Side-chain changes in a minibinder against FlhE

The target is the flagellar protein FlhE from Enterobacterales: MIRKIIPTLAALLLPYTSQAATPGSWSKESAGGHVSVGRQLMLGQPLHAPESVPRTARATRIQWHISLLTTTLPPNLQIKLCHASACRQLDGLSGKFTPDPSWPANGSYYFIYSVATIGQLRPPLRVVNNGITVNYH

The starting design is a minibinder of 92 residues: MKTLKEILIEILEEAIEEAKDDPDFKALLEEAKEALEEKDGDVDFELPFKEGSVFIHIGPGFISAYSEKLGLYVLAFYDEETKTVYAFKIDN

Here is the predicted structure of the unmutated complex.
Amino acid sequence: MIRKIIPTLAALLLPYTSQAATPGSWSKESAGGHVSVGRQLMLGQPLHAPESVPRTARATRIQWHISLLTTTLPPNLQIKLCHASACRQLDGLSGKFTPDPSWPANGSYYFIYSVATIGQLRPPLRVVNNGITVNYH
Amino acid sequence: MKTLKEILIEILEEAIEEAKDDPDFKALLEEAKEALEEKDGDVDFELPFKEGSVFIHIGPGFISAYSEKLGLYVLAFYDEETKTVYAFKIDN
């Protein structure tokens, strides 16, 4: 008689699992491009999250790095990291940030470059490589 | 199986049709389409337009157009994952 009550207590003792919290990480790198005219926008080649990243996963930390052909950082270089239509301006050629909780960990990320100078750039801005590491839950 | 170049050409064809009431702008778009069809790879060129120029950059999977005089500051690309054309503009 007492054993038939155990299934109800066992159901109440089921582990408190968070089915949405599967931590992980991915990294991708791609070619950049060049900017020959100040204020003109340039798109780095897109960075696609692996298909194994859950569609419900949210980015918790993003690290980026950018390699220029020269070692000199142009003083007016503007860099944005974007996902869909949402962008964040980045400061410098490398760093990390905690994204807005709405940022997904899946999908495509891309860099947008410009140099806030009017006229032809001499030399052109040349981005050799750009990449990100995305940590997620 | 369309390439990104073919998709960009289709976007320009639609823009040309929408520009039918602005023959100078339509001619500019037709020149940009012709350049995209003829050029291979990552190229920059300048198209004269009115009393100024439009600077075009055709890159891997994107087209960028800039003219200070026209207030044109556009980057457009196609995202295969979302099947969406995104267009970005610098806020001045």

All structures and binding effects described here are computed, not measured.

The binder lays its strands across target residues H34 to L43 and reaches target A84, S85, Y110 and I112. The site mixes hydrophobic side chains with polar groups and accessible backbone. Each variant is made from the current lead, initially the starting design, and compared with it. All changes are in the binder.

Weaker or stronger: the binder with P to E at position 48 and H to N at position 57?

Result: Much weaker, by prediction. In the lead, binder P48 on strand 1 has no lasting target contact, while H57 on strand 2 rests against target H34 and hydrogen-bonds to its backbone. The variant cannot be placed reliably, so the cause stays open.

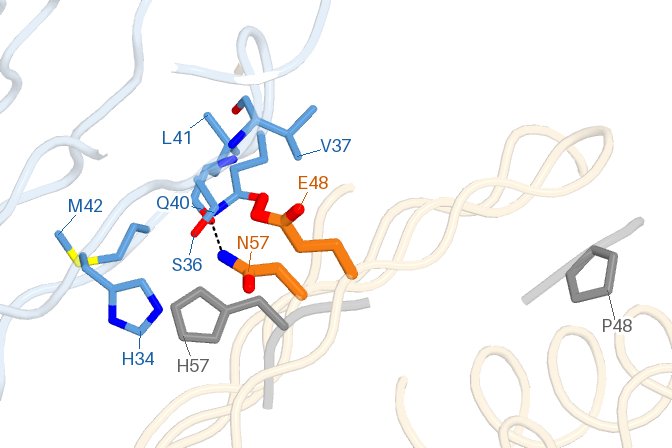
P to E at position 48 and H to N at position 57 near target H34 and Q40, with old side chains gray, new ones orange and target residues blue. Throughout, dashed lines are the polar contacts of just the one model drawn; only those that persist from model to model count as bonds in the text.

Does binding improve with L to R at position 47, H to E at position 57 and T to E at position 84?

Result: No, a large regression is predicted. Of these strand residues, only binder H57 holds the target, at H34. New charges could disturb that contact or the binder's own sheet, but no dependable complex emerges to show which.

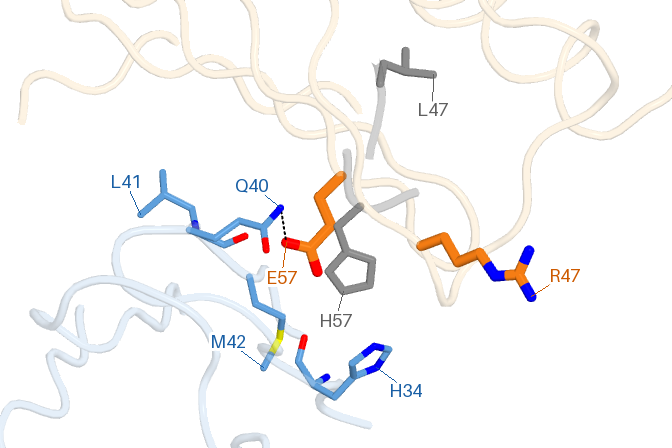
L to R at position 47 and H to E at position 57, with target H34 and Q40.

Could H to L at position 57 and F to Q at position 62 weaken the interaction?

Result: Yes, severe weakening is expected, and the binding geometry is uncertain. Leucine cannot supply the hydrogen bond to target H34, and glutamine on strand 3 may cover the hydrophobic target M42 and L43 less well than phenylalanine.

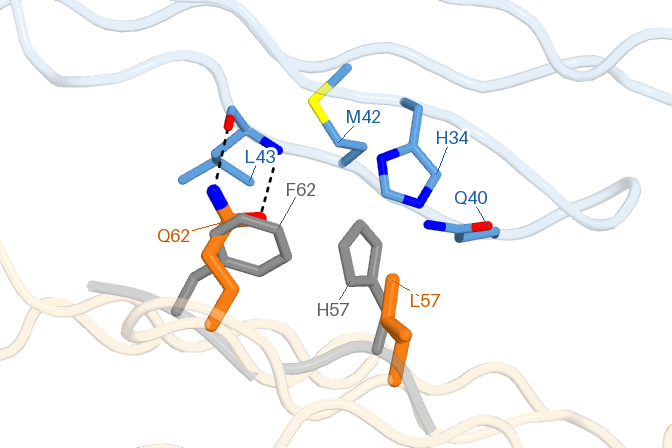
H to L at position 57 and F to Q at position 62, with target H34, M42 and L43.

How would F to M at position 62, E to R at position 68 and F to A at position 77 change the interaction?

Result: They are predicted to weaken it greatly, leaving no convincing fit. The changes remove rings that cover target M42, L43 and Y110, and put a positive charge where binder loop residue E68 forms a salt bridge with target R39. Any of these could contribute.

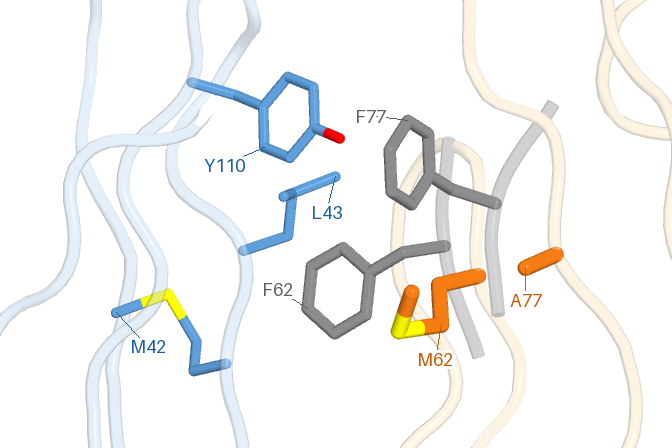
F to M at position 62 and F to A at position 77, overlaid on the lead's pose, with target M42, L43 and Y110.

Are P to E at position 48, F to Y at position 62 and V to P at position 85 tolerated without loss of affinity?

Result: Yes, and predicted affinity even improves, making this the current lead. Binder Y62 keeps a ring against target M42 and L43 and adds a hydrogen bond to the L43 backbone. Binder E48 now meets target Q40 and bonds to the backbone of target S36 and V37, while position 85 on strand 5 still has no stable contact.

The binder also shifts: its F55 and H57 settle against target Q40, while its D42 and D44 lose their hydrogen bonds to target H34. The new backbone bonds plausibly help, but no single change can be credited.

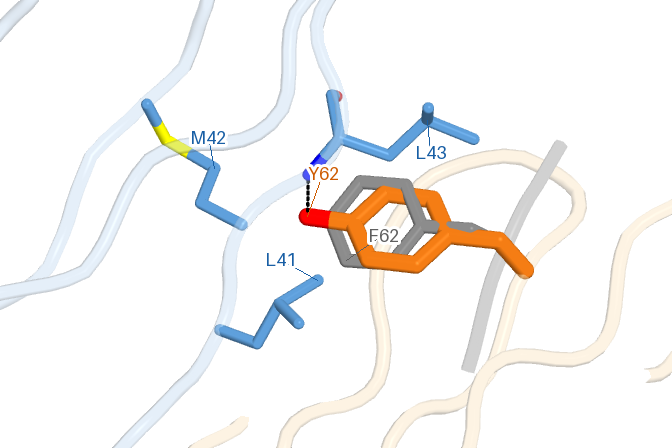
F to Y at position 62, with target L41, M42 and L43.

Weaker or stronger: the binder with H to E at position 57, S to V at position 64 and F to I at position 88?

Result: Far weaker in the model, with no trustworthy placement. In the lead, binder H57 bonds to target Q40, binder S64 to the backbone of target L41, and binder F88 lies against target S85 and Y110. Losing the serine hydroxyl or either ring may be costly.

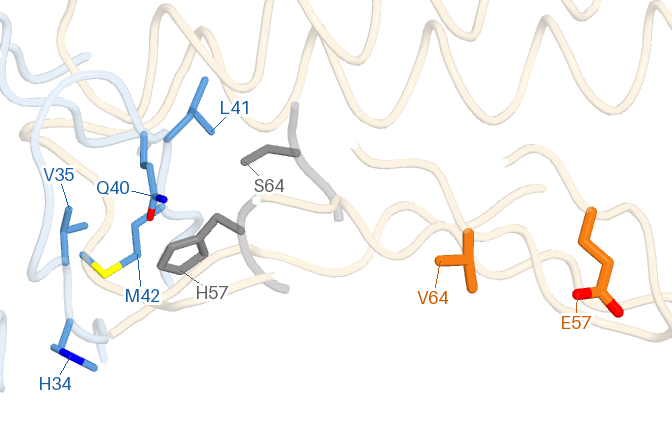
H to E at position 57 and S to V at position 64, overlaid on the lead's pose, with target V35, Q40 and L41.

Is the variant with F to L at position 55 and H to N at position 57 an improvement in binding?

Result: Yes, a predicted improvement, and it becomes the current lead. On strand 2, binder L55 keeps contact with target V37 and Q40 and adds R39. Binder N57 retains a hydrogen bond to target Q40 and gains one to the L41 backbone, although binder E48 lets go of target V35 and S36.

Binder E48 and N57 fare badly together in the starting design, so context matters. Perhaps the smaller leucine lets the neighboring amide approach the target backbone.

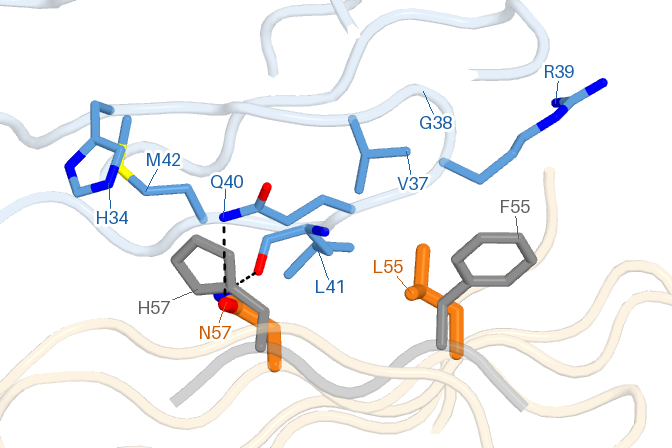
F to L at position 55 and H to N at position 57, with target V37, R39, Q40 and L41.

Could Y to M at position 62 and S to F at position 64 weaken the interaction?

Result: Yes, the computed loss is large, and the complex is poorly defined. Both changes remove hydroxyls from residues that bond to the target backbone, at L43 and L41 respectively. Phenylalanine may also be too bulky for the serine's place.

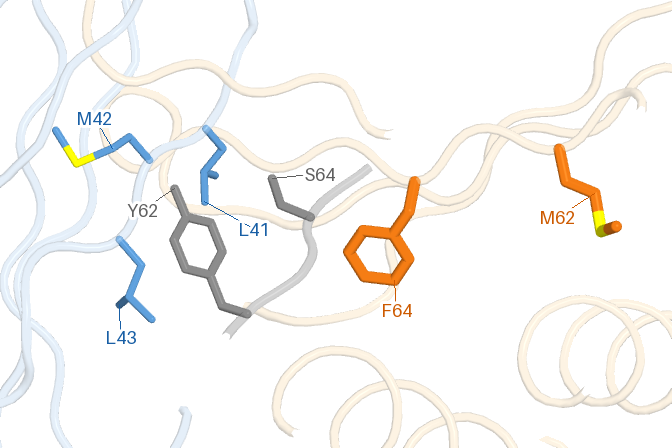
Y to M at position 62 and S to F at position 64, overlaid on the lead's pose, with target L41, M42 and L43.

How would L to F at position 55 and T to E at position 84 change the interaction?

Result: They are expected to weaken it sharply, with no reliable arrangement on the target. Binder L55 fits against target V37, R39 and Q40, and a ring there may suit binder N57 poorly. The new charge on strand 5 could equally be responsible.

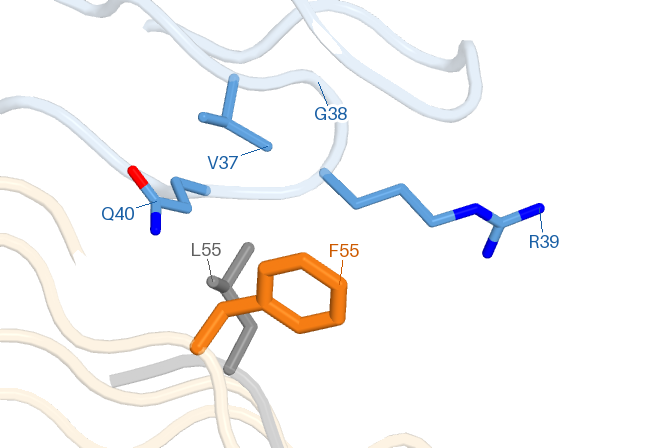
L to F at position 55, with target V37, R39 and Q40.

Are E to N at position 48, L to Q at position 55 and F to I at position 88 tolerated without loss of affinity?

Result: No, much of the predicted affinity is lost. The changes alter two contacts with target Q40 and remove the ring against target Y110. Poorer hydrophobic packing is plausible, though the variant's own contacts cannot be established.

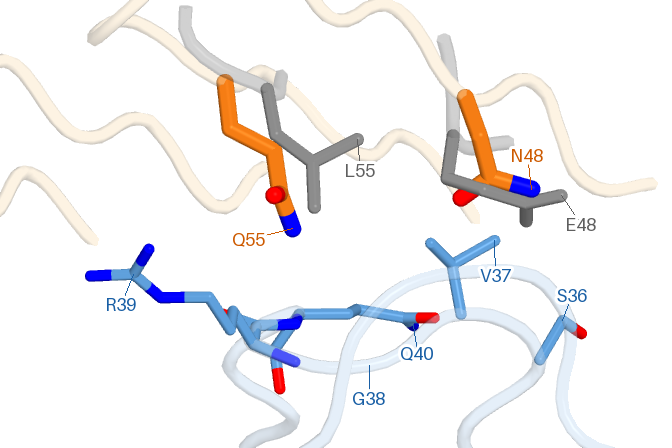
E to N at position 48 and L to Q at position 55, with target V37, R39 and Q40.

Do T to S at position 82 and I to M at position 90 weaken or strengthen the binder's grip?

Result: They greatly weaken the modelled grip. Binder loop position 82 only grazes the target either way, while the longer M90 keeps target I112 and also reaches L41 and K80. Binder E48 gains contacts too, but hydrogen bonds from binder N57 to target Q40 and binder Y62 to target L43 disappear, which may outweigh those gains.

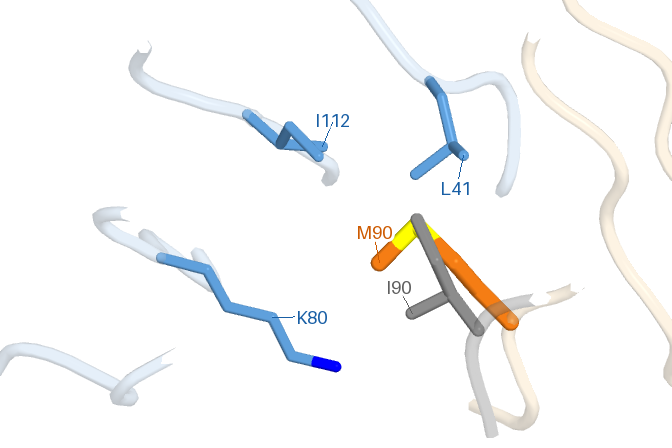
I to M at position 90, with target L41, K80 and I112.

Weaker or stronger: the binder with E to M at position 46, Y to F at position 62 and E to R at position 81?

Result: Much weaker, as computed. Binder loop positions 46 and 81 still touch target H34 and H48 respectively, but the hydrogen bond to H48 goes. Binder F62 loses both target M42 and the L43 backbone bond, and binder N57 stops bonding to target Q40. Packing alone seems a poor substitute for these polar links.

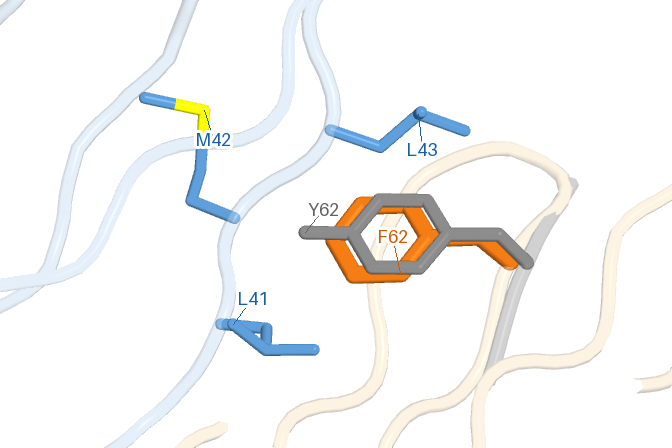
Y to F at position 62, with target L41, M42 and L43.

Does binding improve with Y to R at position 73 and F to Y at position 77?

Result: No, the prediction is a major regression without a clear binding mode. On strand 4, binder Y73 lies against target R39 and L41 and bonds to the R39 backbone, so an arginine there may be repelled. Binder F77 meets target L43 and Y110, where an added hydroxyl might fit poorly.

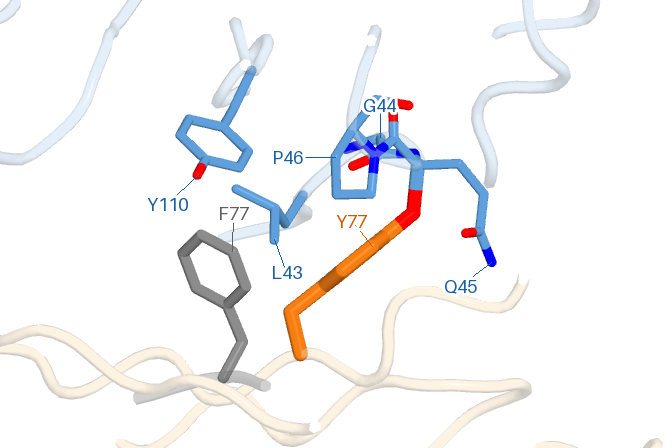
F to Y at position 77, with target L43, P46 and Y110.

Could E to Q at position 48 and D to E at position 79 weaken the interaction?

Result: Yes, a steep decline is predicted. Binder Q48 gains hydrogen bonds to target S36 and Q40, but lengthening binder D79 on strand 4 gives up bonds to target H48 and S108. Binder Y62 also loses its backbone bond. The reach of the acid may matter as well as its charge.

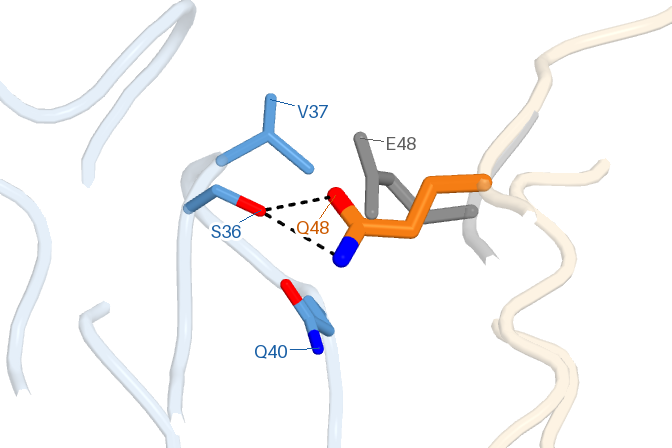
E to Q at position 48, with target S36, V37 and Q40.

How would F to Y at position 88 and N to R at position 92 change the interaction?

Result: They are predicted to weaken it heavily, leaving the placement unresolved. A hydroxyl may be hard to accommodate where binder F88 meets target S85 and Y110. The binder's terminal N92 only brushes target R39, but arginine could bring like charges together.

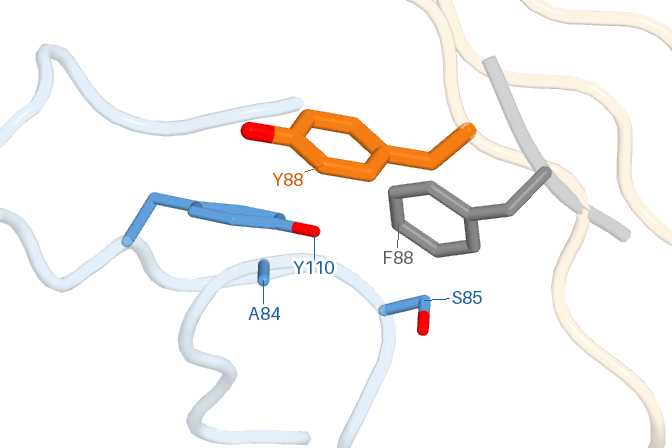
F to Y at position 88, with target A84, S85 and Y110.

Are L to F at position 55, N to G at position 57 and T to E at position 82 tolerated without loss of affinity?

Result: No, predicted affinity drops. Binder F55 touches only target R39, glycine forfeits the bonds to target Q40 and L41, and binder Y62 loses its bond to target L43. Position 82 remains marginal, so the strand 2 changes are the likelier cause.

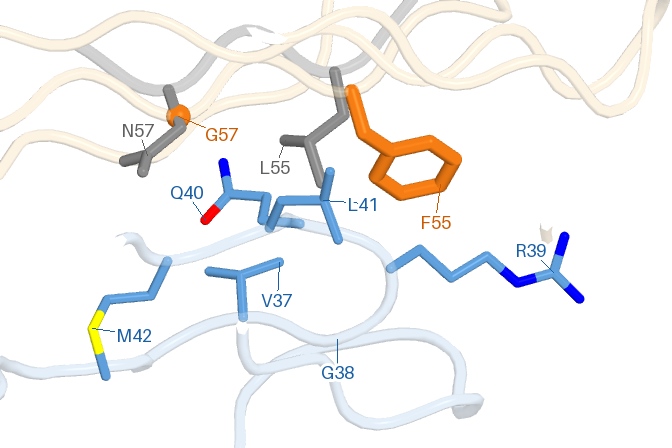
L to F at position 55 and N to G at position 57, with target R39, Q40 and L41.

Do E to D at position 48, L to I at position 75 and D to N at position 91 loosen or tighten the grip?

Result: They loosen the computed grip greatly. Binder D48 gains a bond to target S36, and binder I75 sits against target L43, which leucine only skims. However, binder position 91 loses its backbone bond to target K80, binder L55 leaves target V37, and binder N57 no longer bonds to target Q40. These losses may dominate.

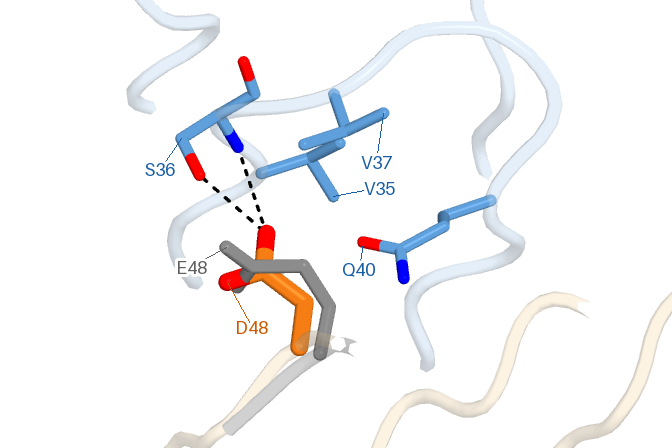
E to D at position 48, with target S36 and Q40.

Are L to K at position 55, E to R at position 81 and I to T at position 90 a help or a hindrance to binding?

Result: A severe hindrance, by prediction, with no credible complex. Lysine puts positive charge beside target R39, arginine replaces an acid bonded to target H48, and threonine offers target I112 less hydrophobic surface. Their effects cannot be separated.

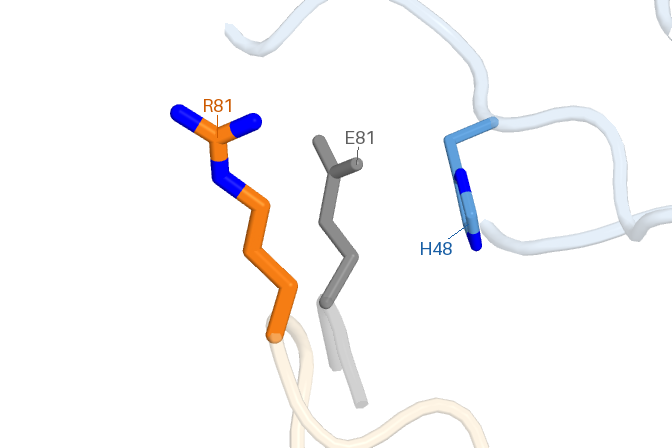
E to R at position 81, overlaid on the lead's pose, with target H48.

The best design overall is predicted to bind far better than the start, with a confidently modelled interface. It carries P to E at position 48, F to L at position 55, H to N at position 57, F to Y at position 62 and V to P at position 85.

Its sequence is: MKTLKEILIEILEEAIEEAKDDPDFKALLEEAKEALEEKDGDVDFELEFKEGSVLINIGPGYISAYSEKLGLYVLAFYDEETKTPYAFKIDN

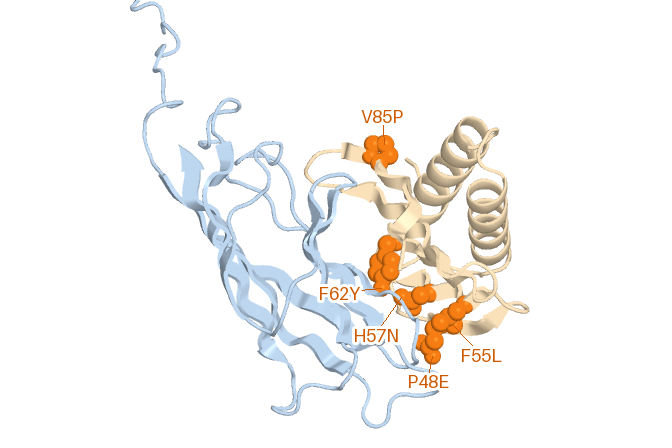
The whole final complex, with the target pale blue, the binder pale orange and side chains that differ from the start as orange spheres.

What does FlhE want from a binder?

The predictions favor hydrogen bonds to the target backbone: from binder Y73 to target R39, binder N57 and S64 to target L41, and binder Y62 to target L43. That suggests tyrosines at positions 62 and 73 and compact polar side chains at 57 and 64, with leucine at 55 and glutamate at 48 beside target Q40. They also favor hydrophobic cover, from binder F77 and F88 around target Y110 and binder I90 on target I112, and the binder acids D79 and E81 at target H48.

The predictions disfavor positive charge near target R39, bulk at binder position 64, replacing the phenylalanines at 77 and 88, and extra contacts gained at the expense of the central hydrogen bonds. Because every variant combines changes, these preferences are inferences, and each may depend on its neighbors.